# Side-chain swaps in a nanobody against an MPN domain-containing protein

The target was an MPN domain-containing protein from the TACK group.

Target sequence: MTLPRHIPVRIREDLVKLMLQIAKNAHPRECILLLRGEKKRDGIYVEEVLIPPMPIVDEYSAIFNPYLLPMDFSIIGLFHSHPSGDLHPSIEDLNHFYGMIMMIAAYPYESEADIAVFNSKGEKLQLYVL

Starting nanobody, numbered sequentially along the chain: QVQLQESGGGLVQPGGSLRLSCAASGSIFGILAVGWYRQDPGKGRELVALIFSDGDTYYAGSVKGRFTISRDNAKNTVYLEMSSLKPEDTAVYYCNALKLTSSGTVKSFWGQGTQVTVSS

Predicted starting complex, target first:
Amino acid sequence: MTLPRHIPVRIREDLVKLMLQIAKNAHPRECILLLRGEKKRDGIYVEEVLIPPMPIVDEYSAIFNPYLLPMDFSIIGLFHSHPSGDLHPSIEDLNHFYGMIMMIAAYPYESEADIAVFNSKGEKLQLYVL
Amino acid sequence: QVQLQESGGGLVQPGGSLRLSCAASGSIFGILAVGWYRQDPGKGRELVALIFSDGDTYYAGSVKGRFTISRDNAKNTVYLEMSSLKPEDTAVYYCNALKLTSSGTVKSFWGQGTQVTVSS
Repeated sequence: MTLPRHIPVRIREDLVKLMLQIAKNAHPRECILLLRGEKKRDGIYVEEVLIPPMPIVDEYSAIFNPYLLPMDFSIIGLFHSHPSGDLHPSIEDLNHFYGMIMMIAAYPYESEADIAVFNSKGEKLQLYVL
Repeated sequence: QVQLQESGGGLVQPGGSLRLSCAASGSIFGILAVGWYRQDPGKGRELVALIFSDGDTYYAGSVKGRFTISRDNAKNTVYLEMSSLKPEDTAVYYCNALKLTSSGTVKSFWGQGTQVTVSS
């Protein structure tokens, strides 16, 4: 299901800083994290980050097989890092879309300007850092 | 599980200094970051400063240049050194650890809080 463009996505500031730090430490390798949370009447809430036990992430492409994920209905999306600095989903990213949202952080991973959230069509959603 | 104990709060005059301590005990393996938060009554908690396991730090704009977060790994203790304190800094200060658990989930663990009051 594609979320409408106006739906807010809310996440605590410490989780944003943590994900940016993880991406910085992985650079120039791409990383993938899982986003745990829920959809509420007033938006999507990202509540926890999960570092997947598998699969392996390479430097320019995060290849993640969603069929190897545990059955966990609280997983609402994925986070991808882009070493290239491009803050937009690639076609490959959209082909591996999972859940309701996709978050992308791009090099240099320094601030909220370096992170964005998208729906399954690659349309940017509103991100509110709490 | 990890247990966090804050100390060092108190009453101080404007312009004064305090050092808060957050001592971690129990299951401390996997801590990725330790942060200090503060909360006014009836409001949500505000991130003040964060220190990562690699030593990188973050400061909220309202405290940058006045507060310093640091870590003593031998004592498993994180400090918040607060200087040039203002009445606006009055709050309960909480320590938080972001810990990677065996399931792969990063969980938050909170201390009980320590009161800081800046008043003439």

All structures and outcomes described here came from model predictions, not from experiments.

## Binder position 108 and the CDR2 loop

Round 1 tried p.Ser108Tyr in CDR3, and predicted binding was much weaker. The binder's serine had only grazed target Arg12, and with tyrosine the nanobody could not be placed reliably on the target. A bulky, rigid ring may not have fitted there, though no dependable contacts remained to confirm it. The starting design stayed the running best.

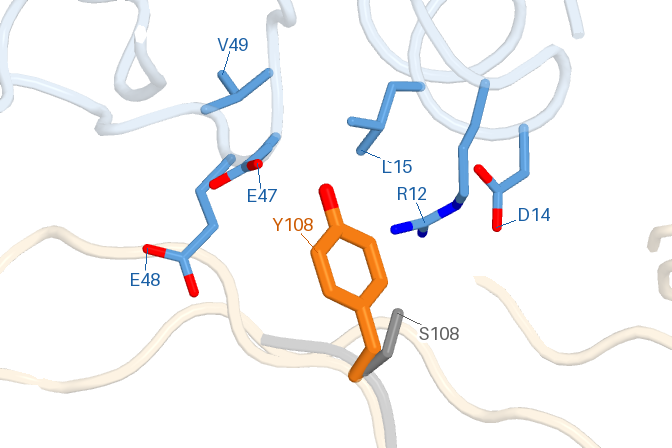
The p.Ser108Tyr swap overlaid on the earlier pose near target Arg12, Asp14, Leu15 and Glu47, with the old side chain gray, the new one orange and target residues blue. Only one of the repeated predictions is pictured each time, with dashes for its possible hydrogen bonds; the text follows the consensus of the predictions, so the two can differ.

Round 2 made p.Asp54Ser in CDR2, giving what was expected to be a weaker binder. The aspartate had hydrogen-bonded to Gln21 and Asn25 on the target helix, whereas serine hardly reached Gln21. Serine can form hydrogen bonds too, but it was probably too short to do so here. The aspartate was kept.

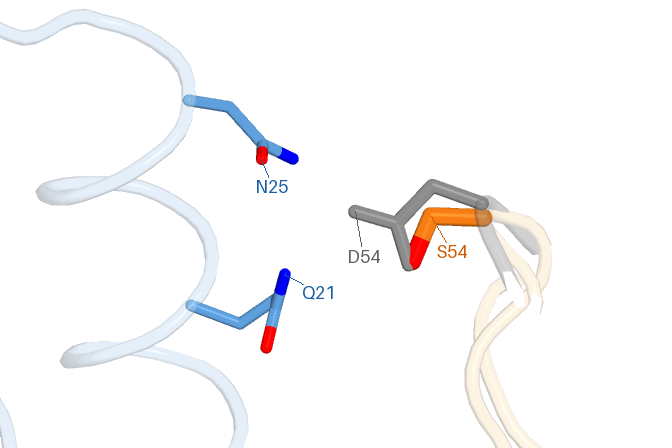
The p.Asp54Ser swap beside target Gln21 and Asn25.

In round 3, p.Ser108Arg made predicted binding stronger. Where serine had offered almost nothing, arginine formed a salt bridge with target Asp14, lay against target Leu15 and hydrogen-bonded to the backbone of target Glu47. Its long, flexible chain thus engaged both a helix and a strand, which apparently outweighed bringing a positive charge close to target Arg12. This design became the running best.

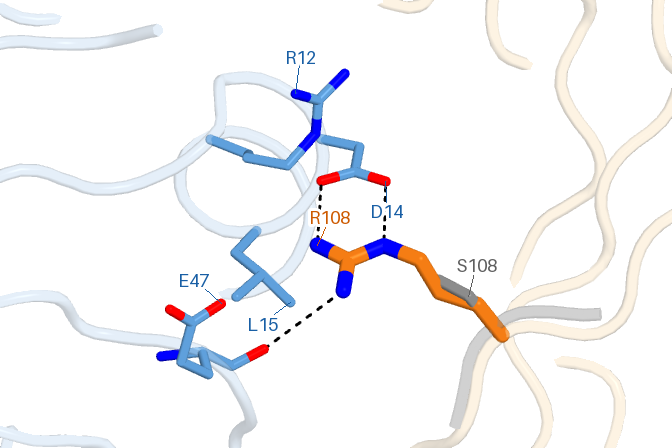
The p.Ser108Arg swap among target Arg12, Asp14, Leu15 and Glu47.

Round 4 followed with p.Arg108Gly, and the variant was expected to be a weaker binder. Glycine held no lasting contact with the target. Any repulsion from target Arg12 was gone, but so were the salt bridge, the packing and the hydrogen bond, which suggested that they were worth more than the repulsion cost. The binder kept Arg108.

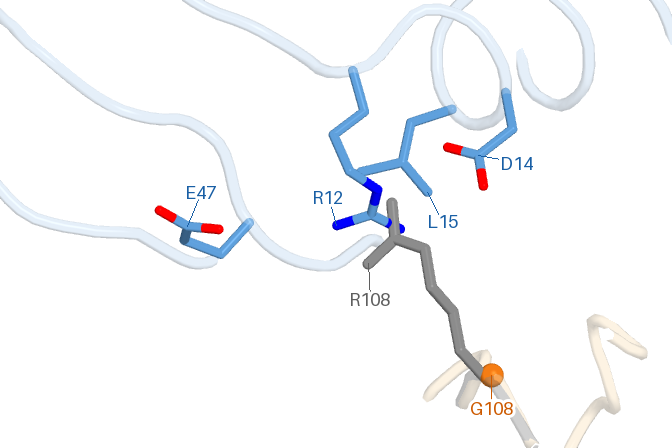
The p.Arg108Gly swap with target Arg12, Asp14, Leu15 and Glu47.

With p.Phe52Lys in CDR2, round 5 gave much weaker predicted binding. The binder's ring had rested on target Lys17, Leu18 and Gln21, and the lysine variant had no trustworthy bound arrangement. The carbon stems of lysine and glutamine can make a good seat for a ring alongside a leucine. The swap plausibly gave up that fit while setting a like charge beside target Lys17, and it was discarded.

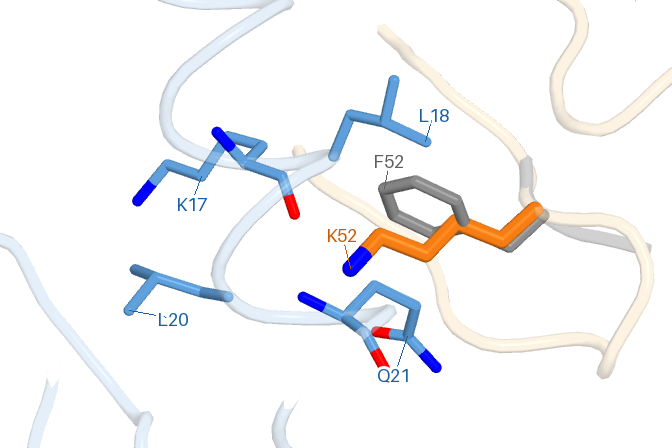
The p.Phe52Lys swap overlaid on the earlier pose, with target Lys17, Leu18, Leu20 and Gln21.

## The CDR3 stretch along the target strand, and the other loops

Round 6 combined p.Ile28Thr + p.Thr105Val, and the result was expected to be a stronger binder. Binder position 28, in CDR1, had no persistent contact with the target before or after. In CDR3, Thr105 had hydrogen-bonded to target Arg36 and leaned on Glu48. Valine, similar in shape but with a methyl in place of the hydroxyl, gave up the bond and nestled against target Arg36, Glu48 and Leu50. Binder Lys107 also came close to the like charge of target Arg36.

Better nonpolar packing at position 105 seemed the likeliest explanation, but neither swap was tested alone. Both entered the running best.

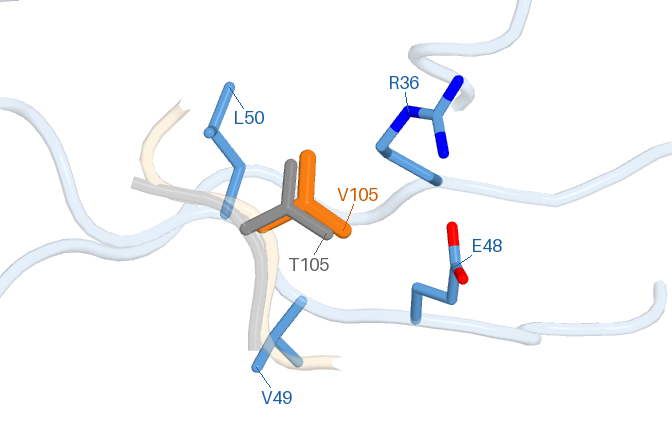
The p.Thr105Val swap against target Arg36, Glu48, Val49 and Leu50.

Round 7 paired p.Phe52Tyr + p.Val105Glu, and predicted binding was far weaker. No convincing complex emerged, so only the old contacts offered clues. Tyrosine added a hydroxyl to the ring that had sat on the target helix, while glutamate brought a negative charge to a site next to target Glu48 and Leu50. Either could have been responsible, and neither was carried forward.

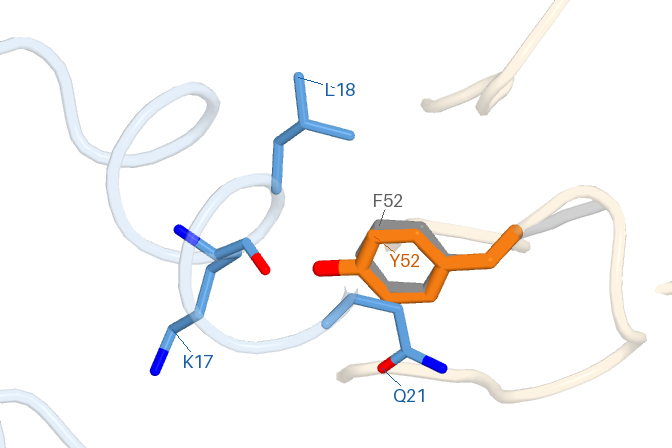
The p.Phe52Tyr swap overlaid on the earlier pose, with target Lys17, Leu18 and Gln21.

The round 8 variant, p.Tyr58Val + p.Leu100Met, was expected to be a much weaker binder. Binder Tyr58 in CDR2 had hydrogen-bonded to target Glu13 and lain along Lys17, and binder Leu100 in CDR3 had touched target Ile51. The variant's position on the target was uncertain. Valine lacks both the reach and the hydroxyl of tyrosine, making it the more obvious suspect, but the methionine could not be cleared. The running best was unchanged.

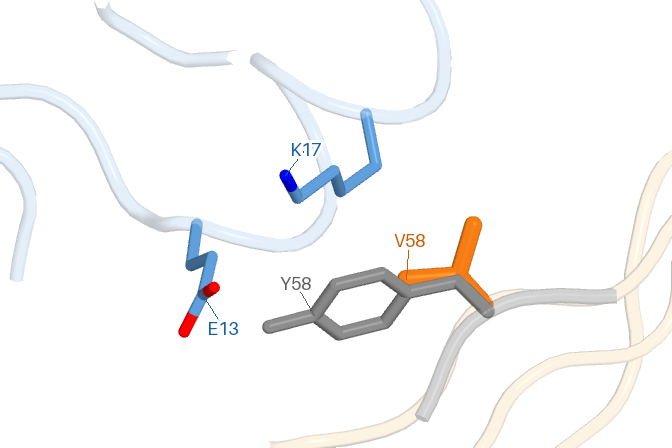
The p.Tyr58Val swap overlaid on the earlier pose, beside target Glu13 and Lys17.

Round 9 introduced p.Gly104Tyr + p.Arg108His, both in CDR3, and predicted binding came out weaker. Binder Tyr104 preserved the main-chain hydrogen bond to target Ile51 and added packing against Pro53. Binder His108 offered only a hydrogen bond to target Asp14, in place of arginine's salt bridge and its contacts with Leu15 and Glu47. Elsewhere, binder Leu98, Val105 and Val106 lost their packing against target Leu18, Arg36 and Val49, respectively.

A shorter, mostly neutral histidine was probably a poor substitute for arginine, although the tyrosine may also have disturbed the loop. Both swaps were dropped.

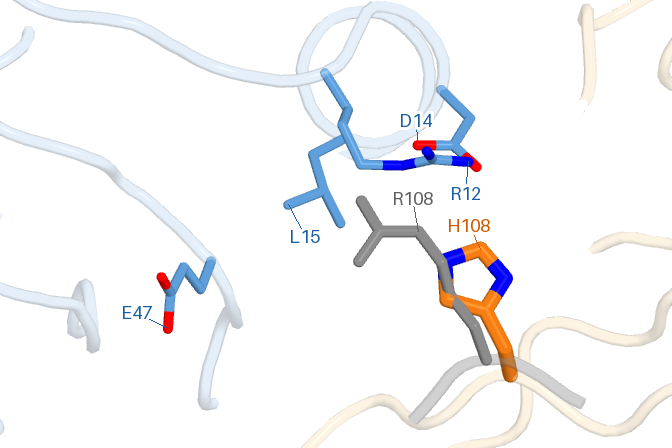
The p.Arg108His swap near target Arg12, Asp14, Leu15 and Glu47.

For p.Ser103Met + p.Val106Met, in round 10, predicted binding was much weaker. Binder Ser103 had merely brushed target Leu50. Binder Val106, however, had sat among target Leu18, Val49 and Ile51, its backbone hydrogen-bonded to that of Val49. The variant could not be positioned with confidence. A longer side chain at 106 may have crowded this hydrophobic site and disrupted the backbone pairing, but the swaps were not separated. The running best stood.

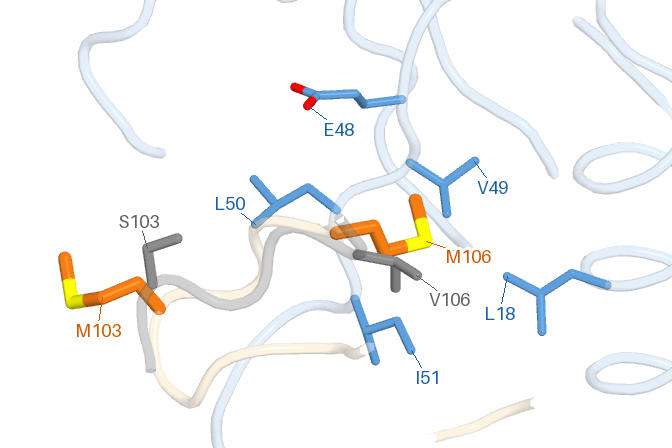
The p.Ser103Met + p.Val106Met swaps overlaid on the earlier pose, with target Leu18, Val49, Leu50 and Ile51.

## Around target Asp14 and Leu15

Round 11 made p.Leu98Phe in CDR3, and this design was expected to be a stronger binder. Leucine had contacted target Asp14 and Leu18, and phenylalanine kept those contacts while also reaching Leu15. The backbone of binder Arg45, in the framework, gained a hydrogen bond to target Arg12. In exchange, binder Leu32 and Val106 no longer packed against target Leu18, nor binder Lys107 against target Glu48.

The broader ring probably covered the helix's leucines well enough to repay those losses. It joined the running best.

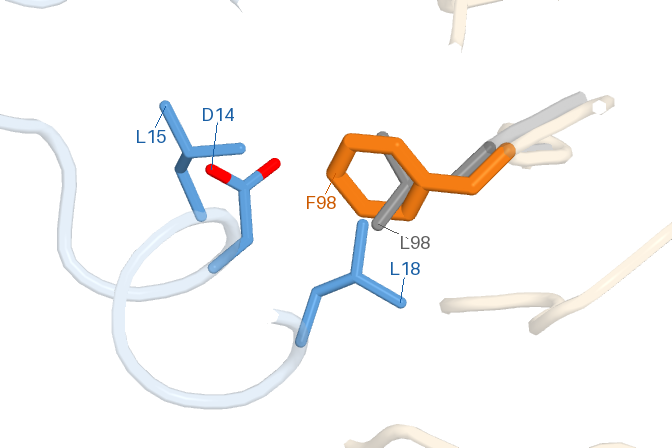
The p.Leu98Phe swap against target Asp14, Leu15 and Leu18.

In round 12, p.Arg108Val left predicted binding much weaker. Valine only skimmed target Arg12, and both the salt bridge to target Asp14 and the hydrogen bond to the Glu47 backbone disappeared. Binder Arg45 also lost its hydrogen bond, although binder Leu32 and Lys107 regained their packing. Together with the other residues tried at 108, this suggested that the site favored length and a positive tip over bulk or hydrophobicity. Arginine stayed.

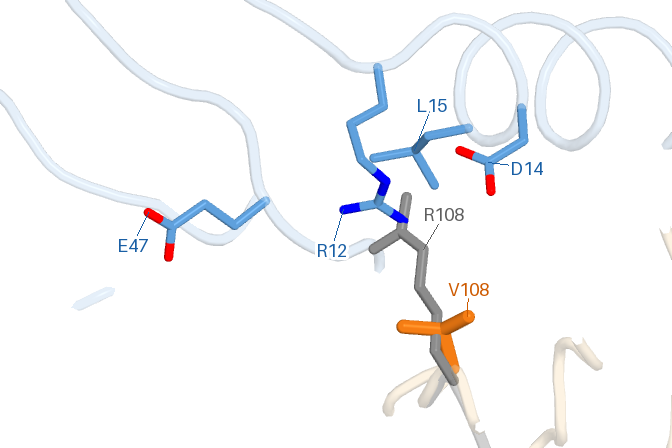
The p.Arg108Val swap with target Arg12, Asp14, Leu15 and Glu47.

## Along the face of the target helix

Round 13 tested p.Phe52Val, which was expected to give a far weaker binder. Valine still touched target Gln21 but fell short of Lys17 and Leu18. Nearby, binder Asp56 traded its contacts with target Gln21 for a salt bridge to Lys24. Binder Leu32 picked up target Leu18, and binder Val105 lost its contact with target Arg36. The new interactions apparently could not replace a ring spanning the helix face, so Phe52 remained in the binder.

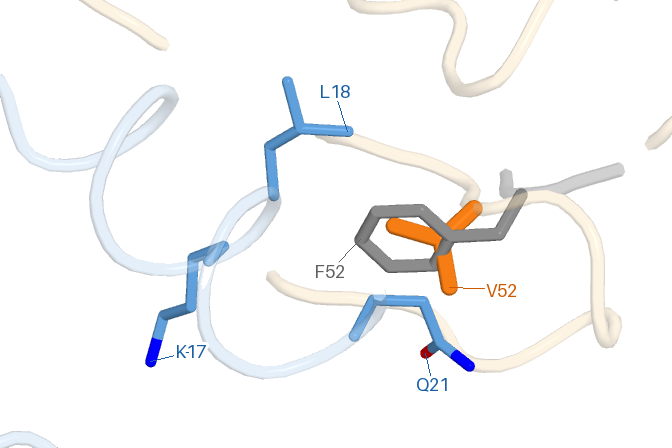
The p.Phe52Val swap facing target Lys17, Leu18 and Gln21.

Round 14 brought p.Asp56Glu + p.Phe98Gln, and predicted binding was weaker. In CDR2, the longer Glu56 still touched target Gln21 but no longer hydrogen-bonded to it. Binder Gln98 stayed against target Asp14 and Leu18 and bonded to the Asp14 backbone, yet lost Leu15. Binder Leu32 and Val106 regained target Leu18, and binder Arg108 settled against target Arg12, while the hydrogen bonds from binder Arg45 to target Arg12 and from binder Arg108 to the target Glu47 backbone were lost.

A polar amide may have suited the leucine patch less well than a ring, but the change at 56 could equally have contributed. Neither swap was kept.

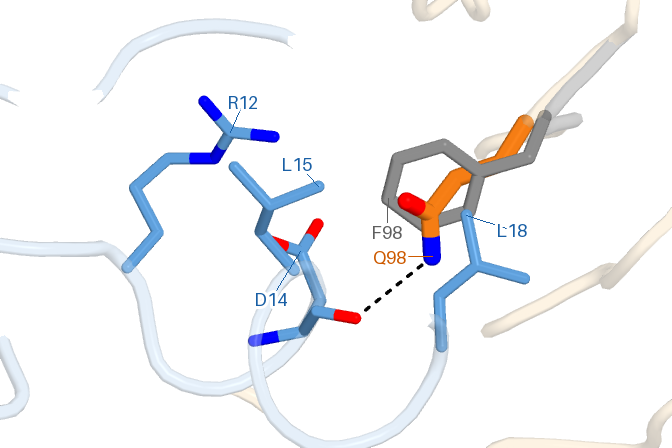
The p.Phe98Gln swap near target Arg12, Asp14, Leu15 and Leu18.

Round 15 placed p.Leu50Lys in CDR2, and the variant was expected to be a much weaker binder. Leucine had lain against target Lys17, and with lysine there was no reliable model of the complex. As at binder position 52, the likely trouble was replacing a nonpolar partner of that target lysine with a positive charge. The swap was not retained.

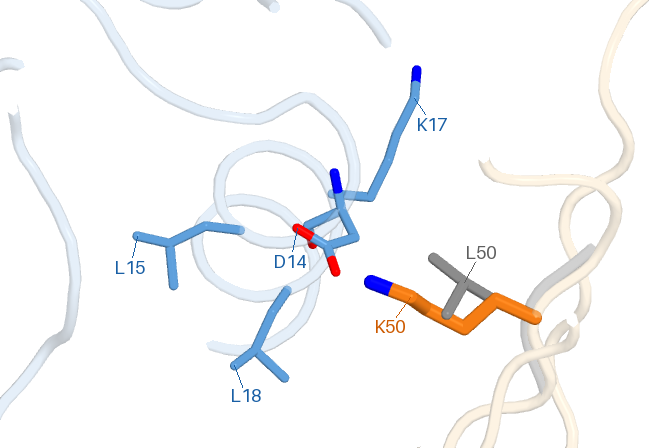
The p.Leu50Lys swap overlaid on the earlier pose, with target Asp14, Leu15, Lys17 and Leu18.

## The interface as a whole

The best design overall came from round 11 and carried p.Ile28Thr + p.Leu98Phe + p.Thr105Val + p.Ser108Arg. It was expected to be a much stronger binder than the starting nanobody, and its interface was modelled with confidence.

Final sequence: QVQLQESGGGLVQPGGSLRLSCAASGSTFGILAVGWYRQDPGKGRELVALIFSDGDTYYAGSVKGRFTISRDNAKNTVYLEMSSLKPEDTAVYYCNAFKLTSSGVVKRFWGQGTQVTVSS

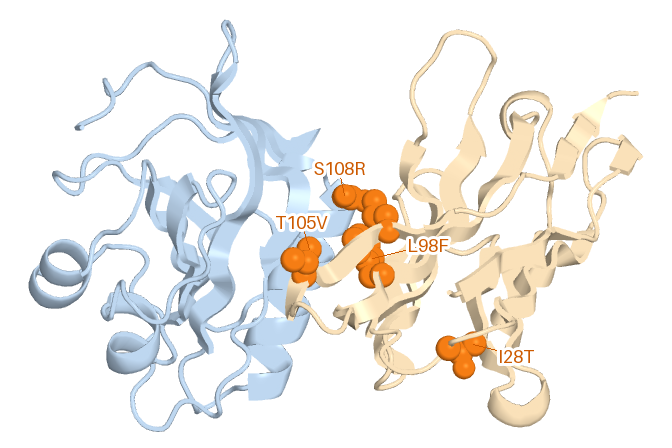
The whole final complex, with the target pale blue, the binder pale orange and the side chains that differ from the start as orange spheres.

The predictions favored a binder that held both the target helix and the neighboring strand. On the helix, they favored aromatic rings at binder positions 52 and 98, with Phe52 across target Lys17, Leu18 and Gln21 and Phe98 over target Asp14, Leu15 and Leu18, and a nonpolar Leu50 against target Lys17. Around these, binder Asp54 and Asp56 hydrogen-bonded to target Gln21, and binder Tyr58 to target Glu13. Framework Tyr37 and Leu47 also met target Asp14, though they were never varied.

Along the strand, the favored design paired the backbones of binder Gly104 and Val106 with target Ile51 and Val49, with compact valines at 105 and 106 and a salt bridge from binder Lys107 to target Glu48. Arginine was the preferred residue at binder position 108, where it linked target Asp14 to the Glu47 backbone.

The predictions argued against lysine at binder positions 50 or 52, shorter side chains at 52 or 54, and small or aromatic residues at 108. Tyrosine at 52 or 104, glutamate at 56 or 105, valine at 58, glutamine at 98 and methionine at 100, 103 or 106 appeared only in paired swaps with weaker predicted binding, so the case against each was less certain.